Researcher: The target is an XRE family transcriptional regulator from Paenibacillus mucilaginosus, and the site mixes hydrophobic side chains with serines and glutamates. How does an antibody Fv cover the greasy parts while satisfying the polar ones?

The target sequence is: MVGVKKAVIKKEVLLSEMKRKKVLSMKELASNTGISQSTLSLIMNGKRSPGSKVIGSMIAYFECSFERLFFYDTPLTKVNNK

The starting Fv is: VH: QVQLKESGPGLVAPSQSLSITCTVSGFPFEYYDFHWVRQPPGKGLEWLGVIEKGGSTSYNSALMSRLSINRDNSKSQVFLKLNSLQTDDTAIYYCARLRPGGGKAGDYWGQGTLVTVSA VL: DIQMTQSPASLSASVGETVTITCRASENINNKLAWYQHKQGKSPQLLVYNANKLAEGVPSRFSGSGSGTQFSLKINSLQPEDFGSYYCQHYSSSPFTFGGGTKLEIK

Predicted complex (target, then binder):
Amino acid sequence: MVGVKKAVIKKEVLLSEMKRKKVLSMKELASNTGISQSTLSLIMNGKRSPGSKVIGSMIAYFECSFERLFFYDTPLTKVNNK
Amino acid sequence: QVQLKESGPGLVAPSQSLSITCTVSGFPFEYYDFHWVRQPPGKGLEWLGVIEKGGSTSYNSALMSRLSINRDNSKSQVFLKLNSLQTDDTAIYYCARLRPGGGKAGDYWGQGTLVTVSA
Amino acid sequence: DIQMTQSPASLSASVGETVTITCRASENINNKLAWYQHKQGKSPQLLVYNANKLAEGVPSRFSGSGSGTQFSLKINSLQPEDFGSYYCQHYSSSPFTFGGGTKLEIK
């Protein structure tokens, strides 16, 4: 089975960018980005990986690079643990 | 980690065509625009063109009759083609990713690939 | 095409000095200007975008200023790693041309 890269949000960075944009709640973020509140909740709780549309919407809204808000989780990270 | 890498032919004869591929990783390719830039030996940087995420292009006006830029989202690749090569097309060729919210500023650059046009 | 006149073409300075490099555009480009550092054997690195915004990871001793047609890059307290070439680029309208460059050398 080939490993699939999954995007993971950097929660503390998201909160910092929301503060900079004066976005005070996840409800307000959902409204401003067009991402559903339930999708945001699942992503913040680690129950869903952000998909292509979520990533694109956040990059566009915050005007920041992918690597500012996200990283790719690699399923093989522990294989070469020394 | 963001990576861009140019791959080109090294040595090419005059009148032939140049093809260079920029392969990227570490970010979702489909959401980014890219520059192509070159530096001839002993000279400054020369902008060649840009390709936007939707496929729209703009080119250096002096080169546009010979130049084309394309992208393939499925391969995370950007392509440069320059026809009717002359010796003054000898340069290091770079691809660069455009920063979101940074206008058209290039925030990450490849290491560059030297192309020598010589008989 | 918009012409970018960069000056000086070369500059000698010592570690610890402060230097200023300028770019002048042939027509108004508002704030649509970037500054890059290019060291021999390396790829260019973004320093400043939109005239005065410092790129991620760039030391605060670098700063950009200006708008319209006159722009400056200032480097406070030069470090050994700051020697190399510097370029401005506009992106007001295509083509997105570079200035001629400034070579910053150790004195």

Modeller: Every structure and binding outcome here comes from computation, not measurement. Numbering runs sequentially along each chain; binder residues carry VH or VL, and unprefixed ones belong to the target.

Initially, in CDR-H1, VH F27 and VH P28 rest against F66, VH Y31 hydrogen bonds to S52, and VH Y32 to the F66 backbone. In CDR-H3, VH R97 forms a salt bridge with E67, and VH P100 lies against C64 and S65. This is our first working design.

Researcher: Does VH P28->Y with VH P100->I damage the interface?

Modeller: Yes, binding likely suffers. The prolines cover F66, C64 and S65, and the candidate has no reliable pose without them. Proline restricts the backbone, so these substitutions may disturb loop shape as well as fit.

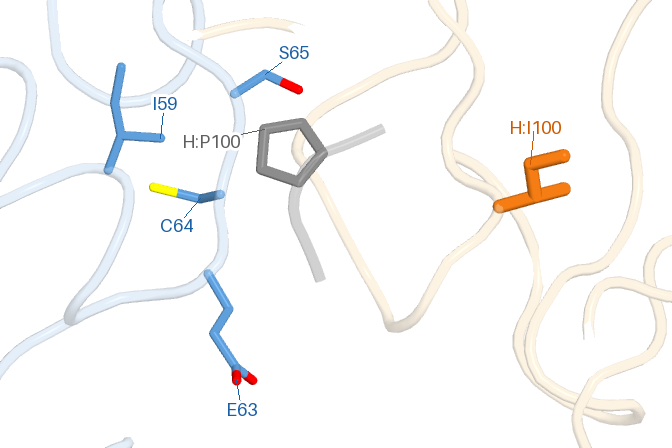
VH P100->I near target I59, E63, C64 and S65, with old side chains gray, new ones orange and target residues blue. Here and below, any dashes link polar atoms that lie close in one sampled model; some don't hold up in repeat predictions, and the text doesn't count them.

Researcher: True or false: with VH Y32->E, VH P100->K and VH G101->S, the candidate binds less well than the working design.

Modeller: True, it is predicted to bind less well. No convincing pose emerges. Charges replace the tyrosine that bonds to the F66 backbone and the proline against C64, and burying them could be costly. VH G101 only grazes E63 to begin with.

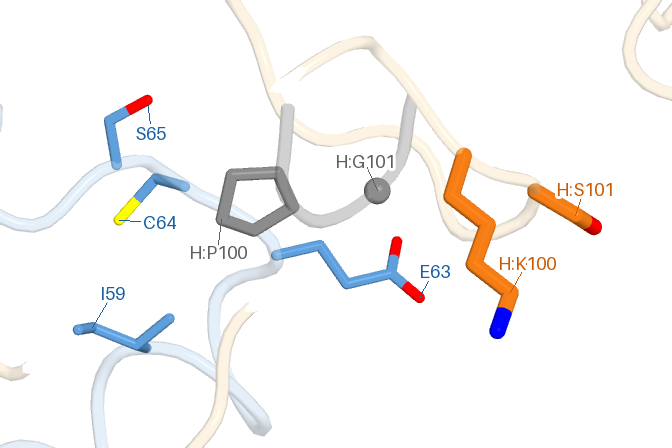
VH P100->K and VH G101->S, overlaid on the earlier pose beside target I59, E63, C64 and S65.

Researcher: I can only afford improvements. Does VH G26->V with VH Y31->F qualify?

Modeller: It doesn't; predicted binding goes down. Phenylalanine lacks the hydroxyl VH Y31 offers S52, while valine adds a branched side chain where glycine skims F66 and Y72. With the pose uncertain, I can't apportion the loss.

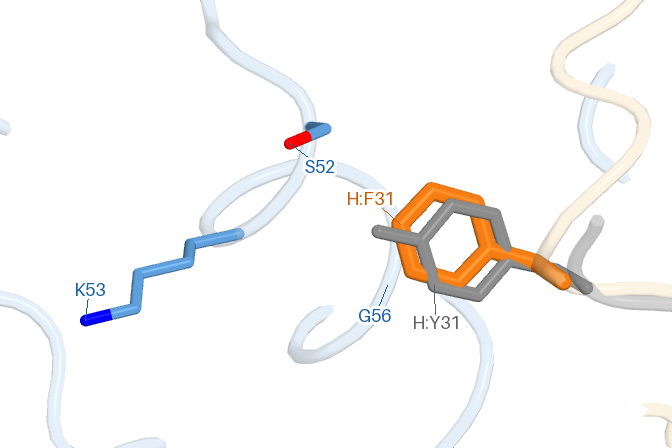
VH Y31->F beside target S52, K53 and G56.

Researcher: Would VH G26->K plus VH Y32->L harm the interface?

Modeller: Yes, binding is expected to weaken. Leucine cannot make tyrosine's side-chain hydrogen bond to the F66 backbone, and lysine brings charge near F66 and Y72. Either might matter, but the candidate cannot be placed confidently.

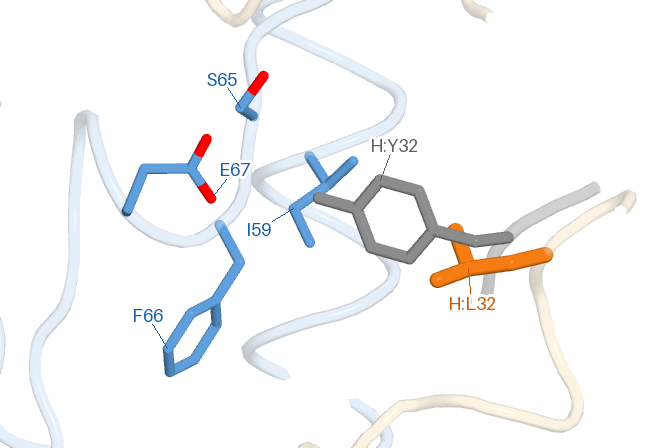
VH Y32->L, overlaid on the earlier pose near target I59, S65, F66 and E67.

Researcher: True or false: VH S56->T with VH R99->N binds less well than the working design.

Modeller: True, according to the prediction. VH S56, in CDR-H2, has no stable target contact, and VH R99 merely brushes E63 and S65. Losing positive charge near a glutamate could hurt, though these sparse contacts and an unresolved pose explain little.

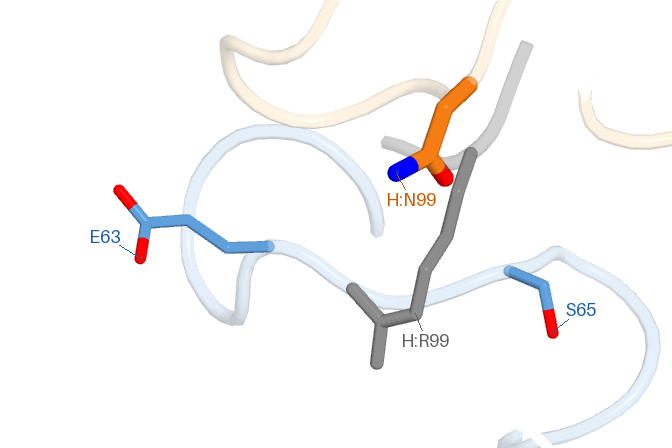
VH R99->N near target E63 and S65.

Researcher: Is the combination of VH G26->F, VH Y31->R and VH Y32->W worth paying for?

Modeller: It isn't; modelled binding falls. Both tyrosines that hydrogen bond to the target, at S52 and F66, are replaced, and a ring is added near Y72. No dependable pose results, so none of these substitutions can be judged alone.

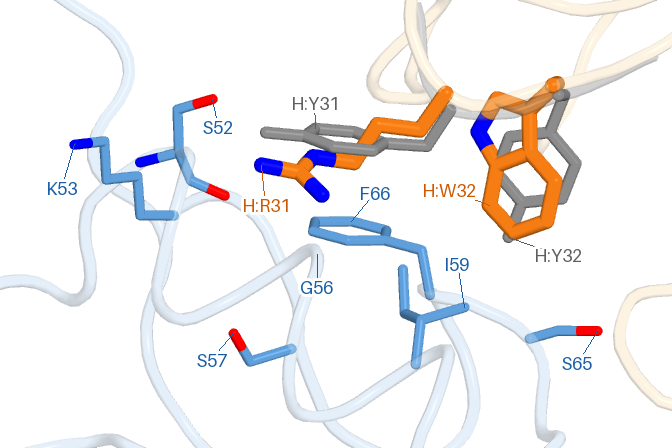
VH Y31->R and VH Y32->W, overlaid on the earlier pose near target S52, G56, I59 and F66.

Researcher: Do VH Y32->N and VH R97->L damage the interface?

Modeller: Yes, binding probably declines. Leucine can keep neither arginine's salt bridge with E67 nor its hydrogen bond to S65, and asparagine may be too short to reach the F66 backbone. The pose is again uncertain.

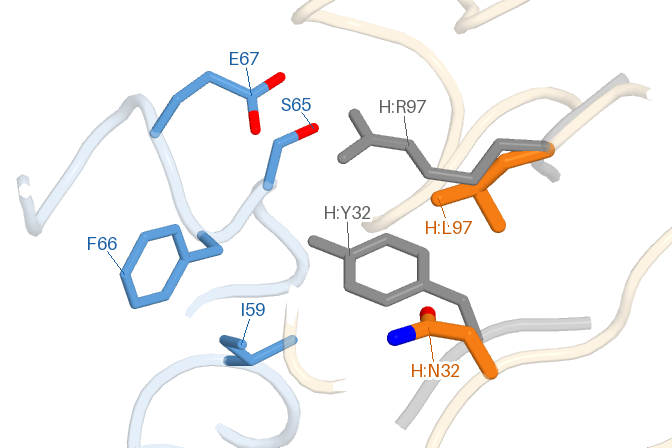
VH Y32->N and VH R97->L, overlaid on the earlier pose near target I59, S65, F66 and E67.

Researcher: True or false: VH G26->W with VH Y32->W binds less well than the working design.

Modeller: False; it is predicted to bind better, and becomes the working design. VH W32 trades tyrosine's backbone hydrogen bond for packing against F66, while VH W26 lightly touches K5 and Y72. The pose shifts: VH P28 meets Y72, and VH Y31 gains G51 and I55 but loses G56 and its hydrogen bonding to S52. VH F27 leaves F66. New nonpolar contact may outweigh those losses, though neither tryptophan is tested alone.

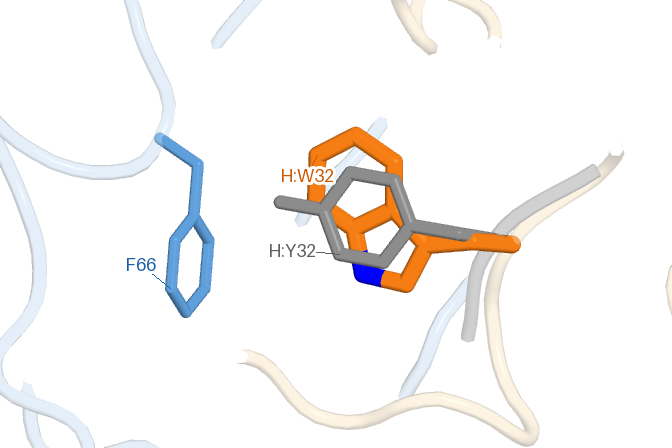
VH Y32->W at target F66, with the old binder overlaid on the new pose.

Researcher: On an improvements-only budget, does VH W26->G with VH Y31->V qualify?

Modeller: It doesn't; predicted binding drops sharply. Glycine removes the ring beside K5 and Y72, and valine shortens the side chain lying on G51, S52 and I55. Together they may leave too little to hold the loop, and no trustworthy pose appears.

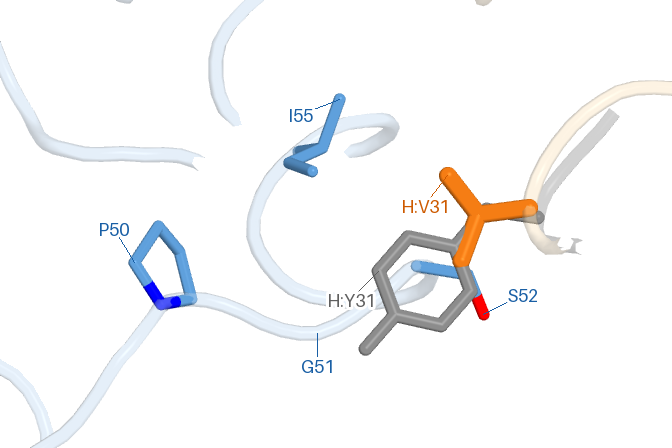
VH Y31->V, overlaid on the earlier pose near target P50, G51, S52 and I55.

Researcher: Does VH Y31->V paired with VH Y108->K hurt the interface?

Modeller: Yes, binding likely suffers. Lysine might suit E67, which VH Y108 in CDR-H3 only grazes, but valine may not fill the space tyrosine occupies by G51, S52 and I55 in this arrangement. The candidate's placement is too uncertain to tell.

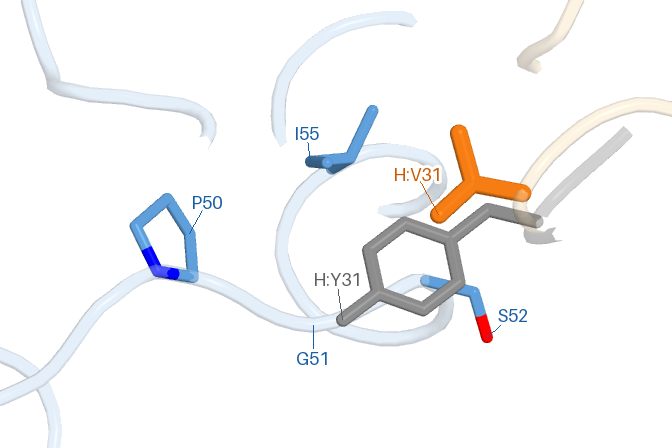
VH Y31->V, superposed on the earlier pose beside target P50, G51, S52 and I55.

Researcher: True or false: VH W26->G with VH F29->S binds less well than the working design.

Modeller: True, and by a wide predicted margin, with no settled pose. VH F29 has no lasting target contact. Both candidates that remove VH W26 fare very poorly, suggesting it matters more than its light touch on K5 and Y72 implies.

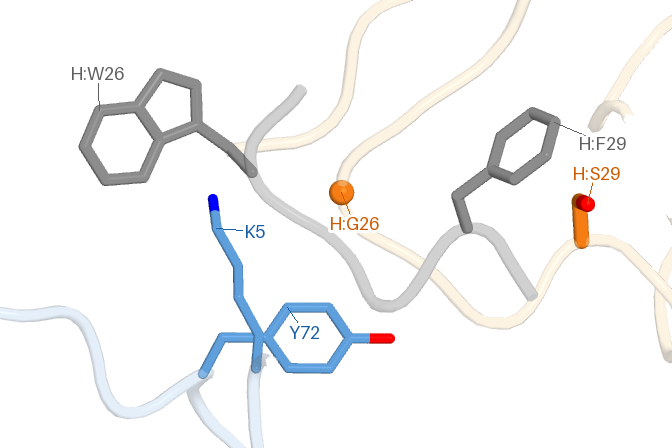
VH W26->G and VH F29->S, with target K5 and Y72.

Researcher: Do VH Y31->V, VH W32->Y and VH Y108->K together earn a place in the budget?

Modeller: They do; predicted binding rises greatly, and this becomes the working design. VH Y32 regains its bond to the F66 backbone and packs against both I59 and F66. VH V31 sits on S52 and G56, while VH K108 only skims E67. As the pose shifts, VH W26 settles onto Y72, VH F27 returns to F66, and VH P28 moves from Y72 to I55. VH R99 loses a bond to the C64 backbone, and VL K53 leaves E63.

The earlier valine and lysine candidate differs only in having VH W32, so tyrosine makes the difference in this background, plausibly by combining ring packing with a well-placed hydroxyl.

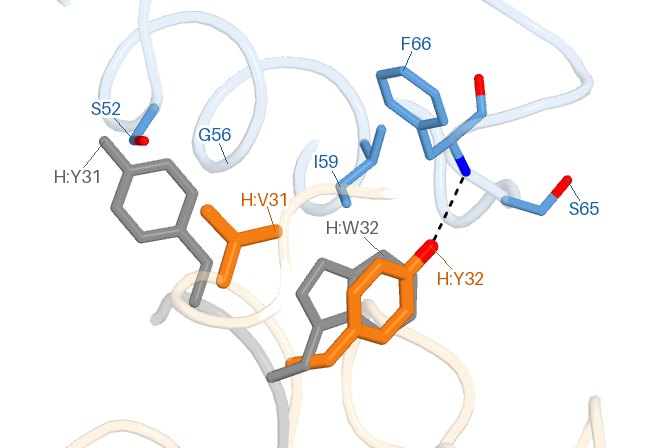
VH Y31->V and VH W32->Y near target S52, G56, I59 and F66, with the old binder overlaid on the new pose.

Researcher: Would VH F29->S with VH L98->I damage the interface?

Modeller: No, it likely benefits binding, and both substitutions join the working design. Neither position touches the target steadily, before or after. However, VH V31 gains I55 and I59, while VL E56 loses a hydrogen bond to S65. I infer an indirect adjustment of the loops that seats valine against the isoleucines.

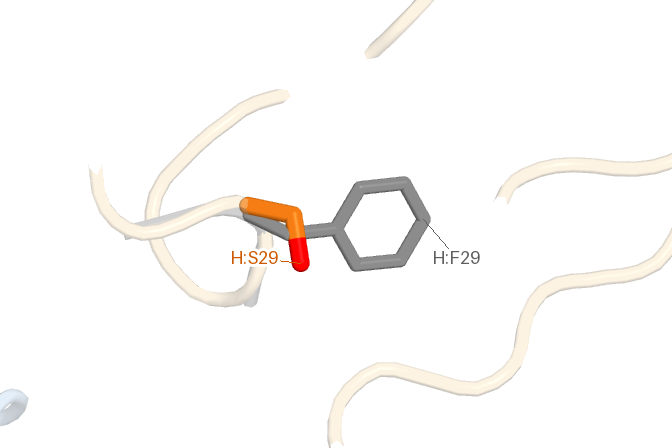
VH F29->S, with no target residue near enough to draw.

Researcher: True or false: VH V31->F with VH R99->N binds less well than the working design.

Modeller: True, it is expected to bind far less well. Phenylalanine keeps S52, I55 and G56 but misses I59. Asparagine rests on S65, giving up arginine's hydrogen bond to the E63 backbone. VH P28 also loses I55, and VH E30 loses its hydrogen bond and packing with S52. The larger ring may displace its neighbours, though the lost arginine could matter too.

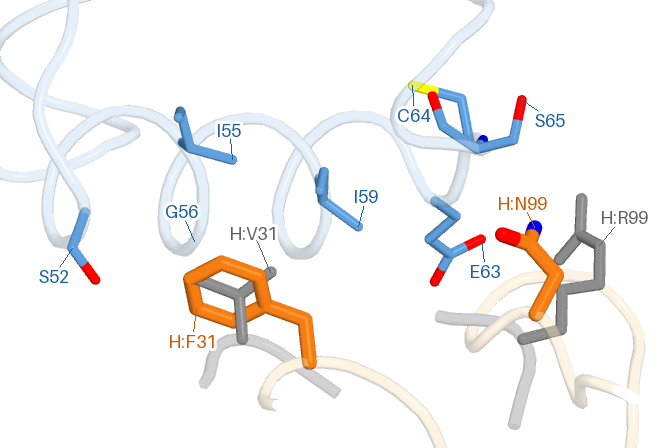
VH V31->F and VH R99->N near target S52, I55, G56, I59, E63 and S65.

Researcher: Does a candidate with VH P28->E, VH Y32->P and VH R97->L qualify as an improvement?

Modeller: It doesn't; computed binding falls steeply, and the pose is unresolved. Glutamate puts charge where proline covers I55 and F66. The new proline lacks tyrosine's reach and hydroxyl at I59 and F66, and leucine cannot pair with E67. Any of these could contribute.

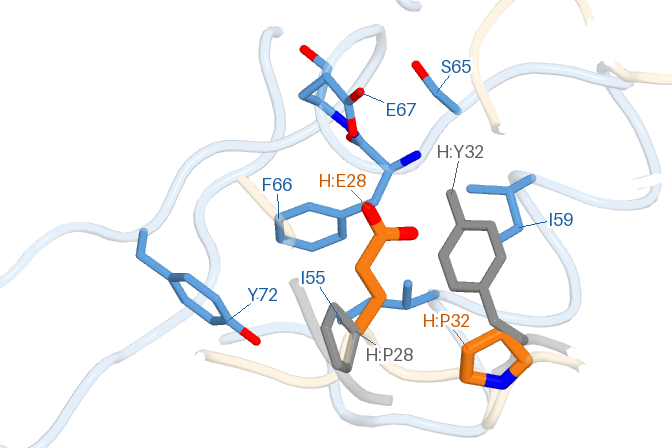
VH Y32->P and VH P28->E, overlaid on the earlier pose near target I55, I59, F66 and Y72.

Researcher: Do VH F27->W, VH V31->S and VH Y32->N harm the interface?

Modeller: Yes, binding likely suffers badly. Small polar side chains replace the valine and tyrosine covering I55, I59 and F66, and tryptophan may crowd the spot where VH F27 meets F66. Without a credible pose, that remains inference.

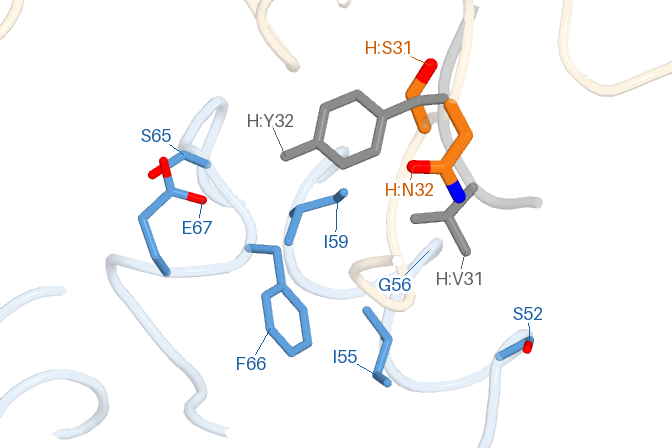
VH V31->S and VH Y32->N, overlaid on the earlier pose near target S52, I55, I59 and F66.

Researcher: True or false: VH I98->G with VH G102->L binds less well than the working design.

Modeller: True, the prediction is weaker binding. Neither CDR-H3 position holds a target contact in either design. Elsewhere, VH V31 loses I59 and VH P100 loses C64. VH R99 picks up C64, VL K53 forms a salt bridge with E63, and VL E56 bonds to the S65 backbone, apparently without compensating. Relocating a glycine may reshape the loop.

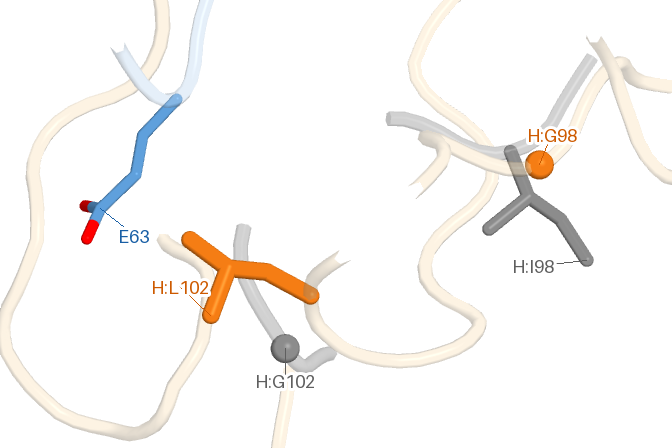
VH G102->L and VH I98->G, with target E63.

Researcher: Would VH W26->G, VH V31->Y and VH K108->Y be worth the expense?

Modeller: No; predicted binding goes down a long way. Glycine loses tryptophan's packing on K5 and Y72. VH Y31 hydrogen bonds to S52 but gives up I55 and I59, while VH P28 loses I55 and VH Y32 loses I59. VH Y108 grazes E67 as lysine does, and VH D107 now lies unfavorably near that like charge. The added hydrogen bonds seem a poor exchange for hydrophobic coverage.

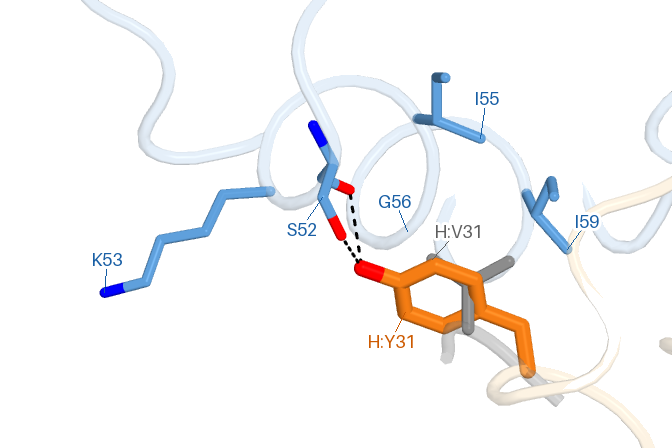
VH V31->Y near target S52, K53, I55, G56 and I59.

Researcher: Which design comes out best overall?

Modeller: The working design carrying VH G26->W, VH F29->S, VH Y31->V, VH L98->I and VH Y108->K. It has a confidently modelled interface and is predicted to bind far better than the start.

Its sequence is: VH: QVQLKESGPGLVAPSQSLSITCTVSWFPSEVYDFHWVRQPPGKGLEWLGVIEKGGSTSYNSALMSRLSINRDNSKSQVFLKLNSLQTDDTAIYYCARIRPGGGKAGDKWGQGTLVTVSA VL: DIQMTQSPASLSASVGETVTITCRASENINNKLAWYQHKQGKSPQLLVYNANKLAEGVPSRFSGSGSGTQFSLKINSLQPEDFGSYYCQHYSSSPFTFGGGTKLEIK

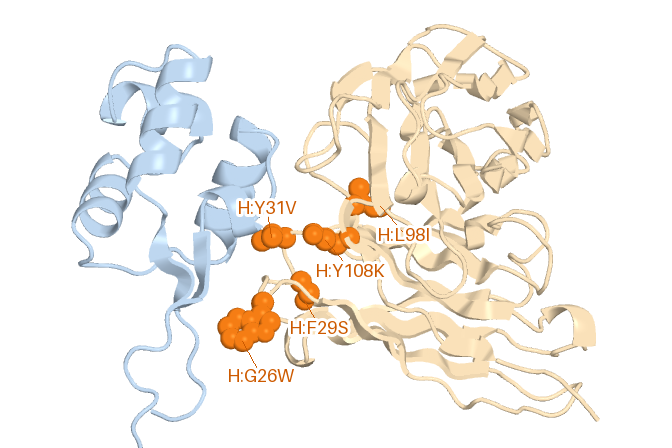
The whole final complex, target pale blue and binder pale orange, with side chains that differ from the start as orange spheres.

Researcher: What does this target want from a binder?

Modeller: The predictions favor close nonpolar coverage of I55, I59 and F66, supplied by compact VH V31, VH P28, aromatic VH F27 and VH P100, which also reaches C64. They favor a large ring at VH 26 against K5 and Y72, and, alongside that valine, tyrosine at VH 32 to pack and bond to the F66 backbone. Polar partners surround this core: VH R97 for E67, VH R99 for the E63 backbone and VH E30 for S52. Framework VH V2 also rests on E67.

They disfavor charged or small polar side chains over the hydrophobic patch, removing VH W26 or those arginines, and putting a ring back at VH 31. Because every candidate combines substitutions, these preferences are firmer as a set than individually.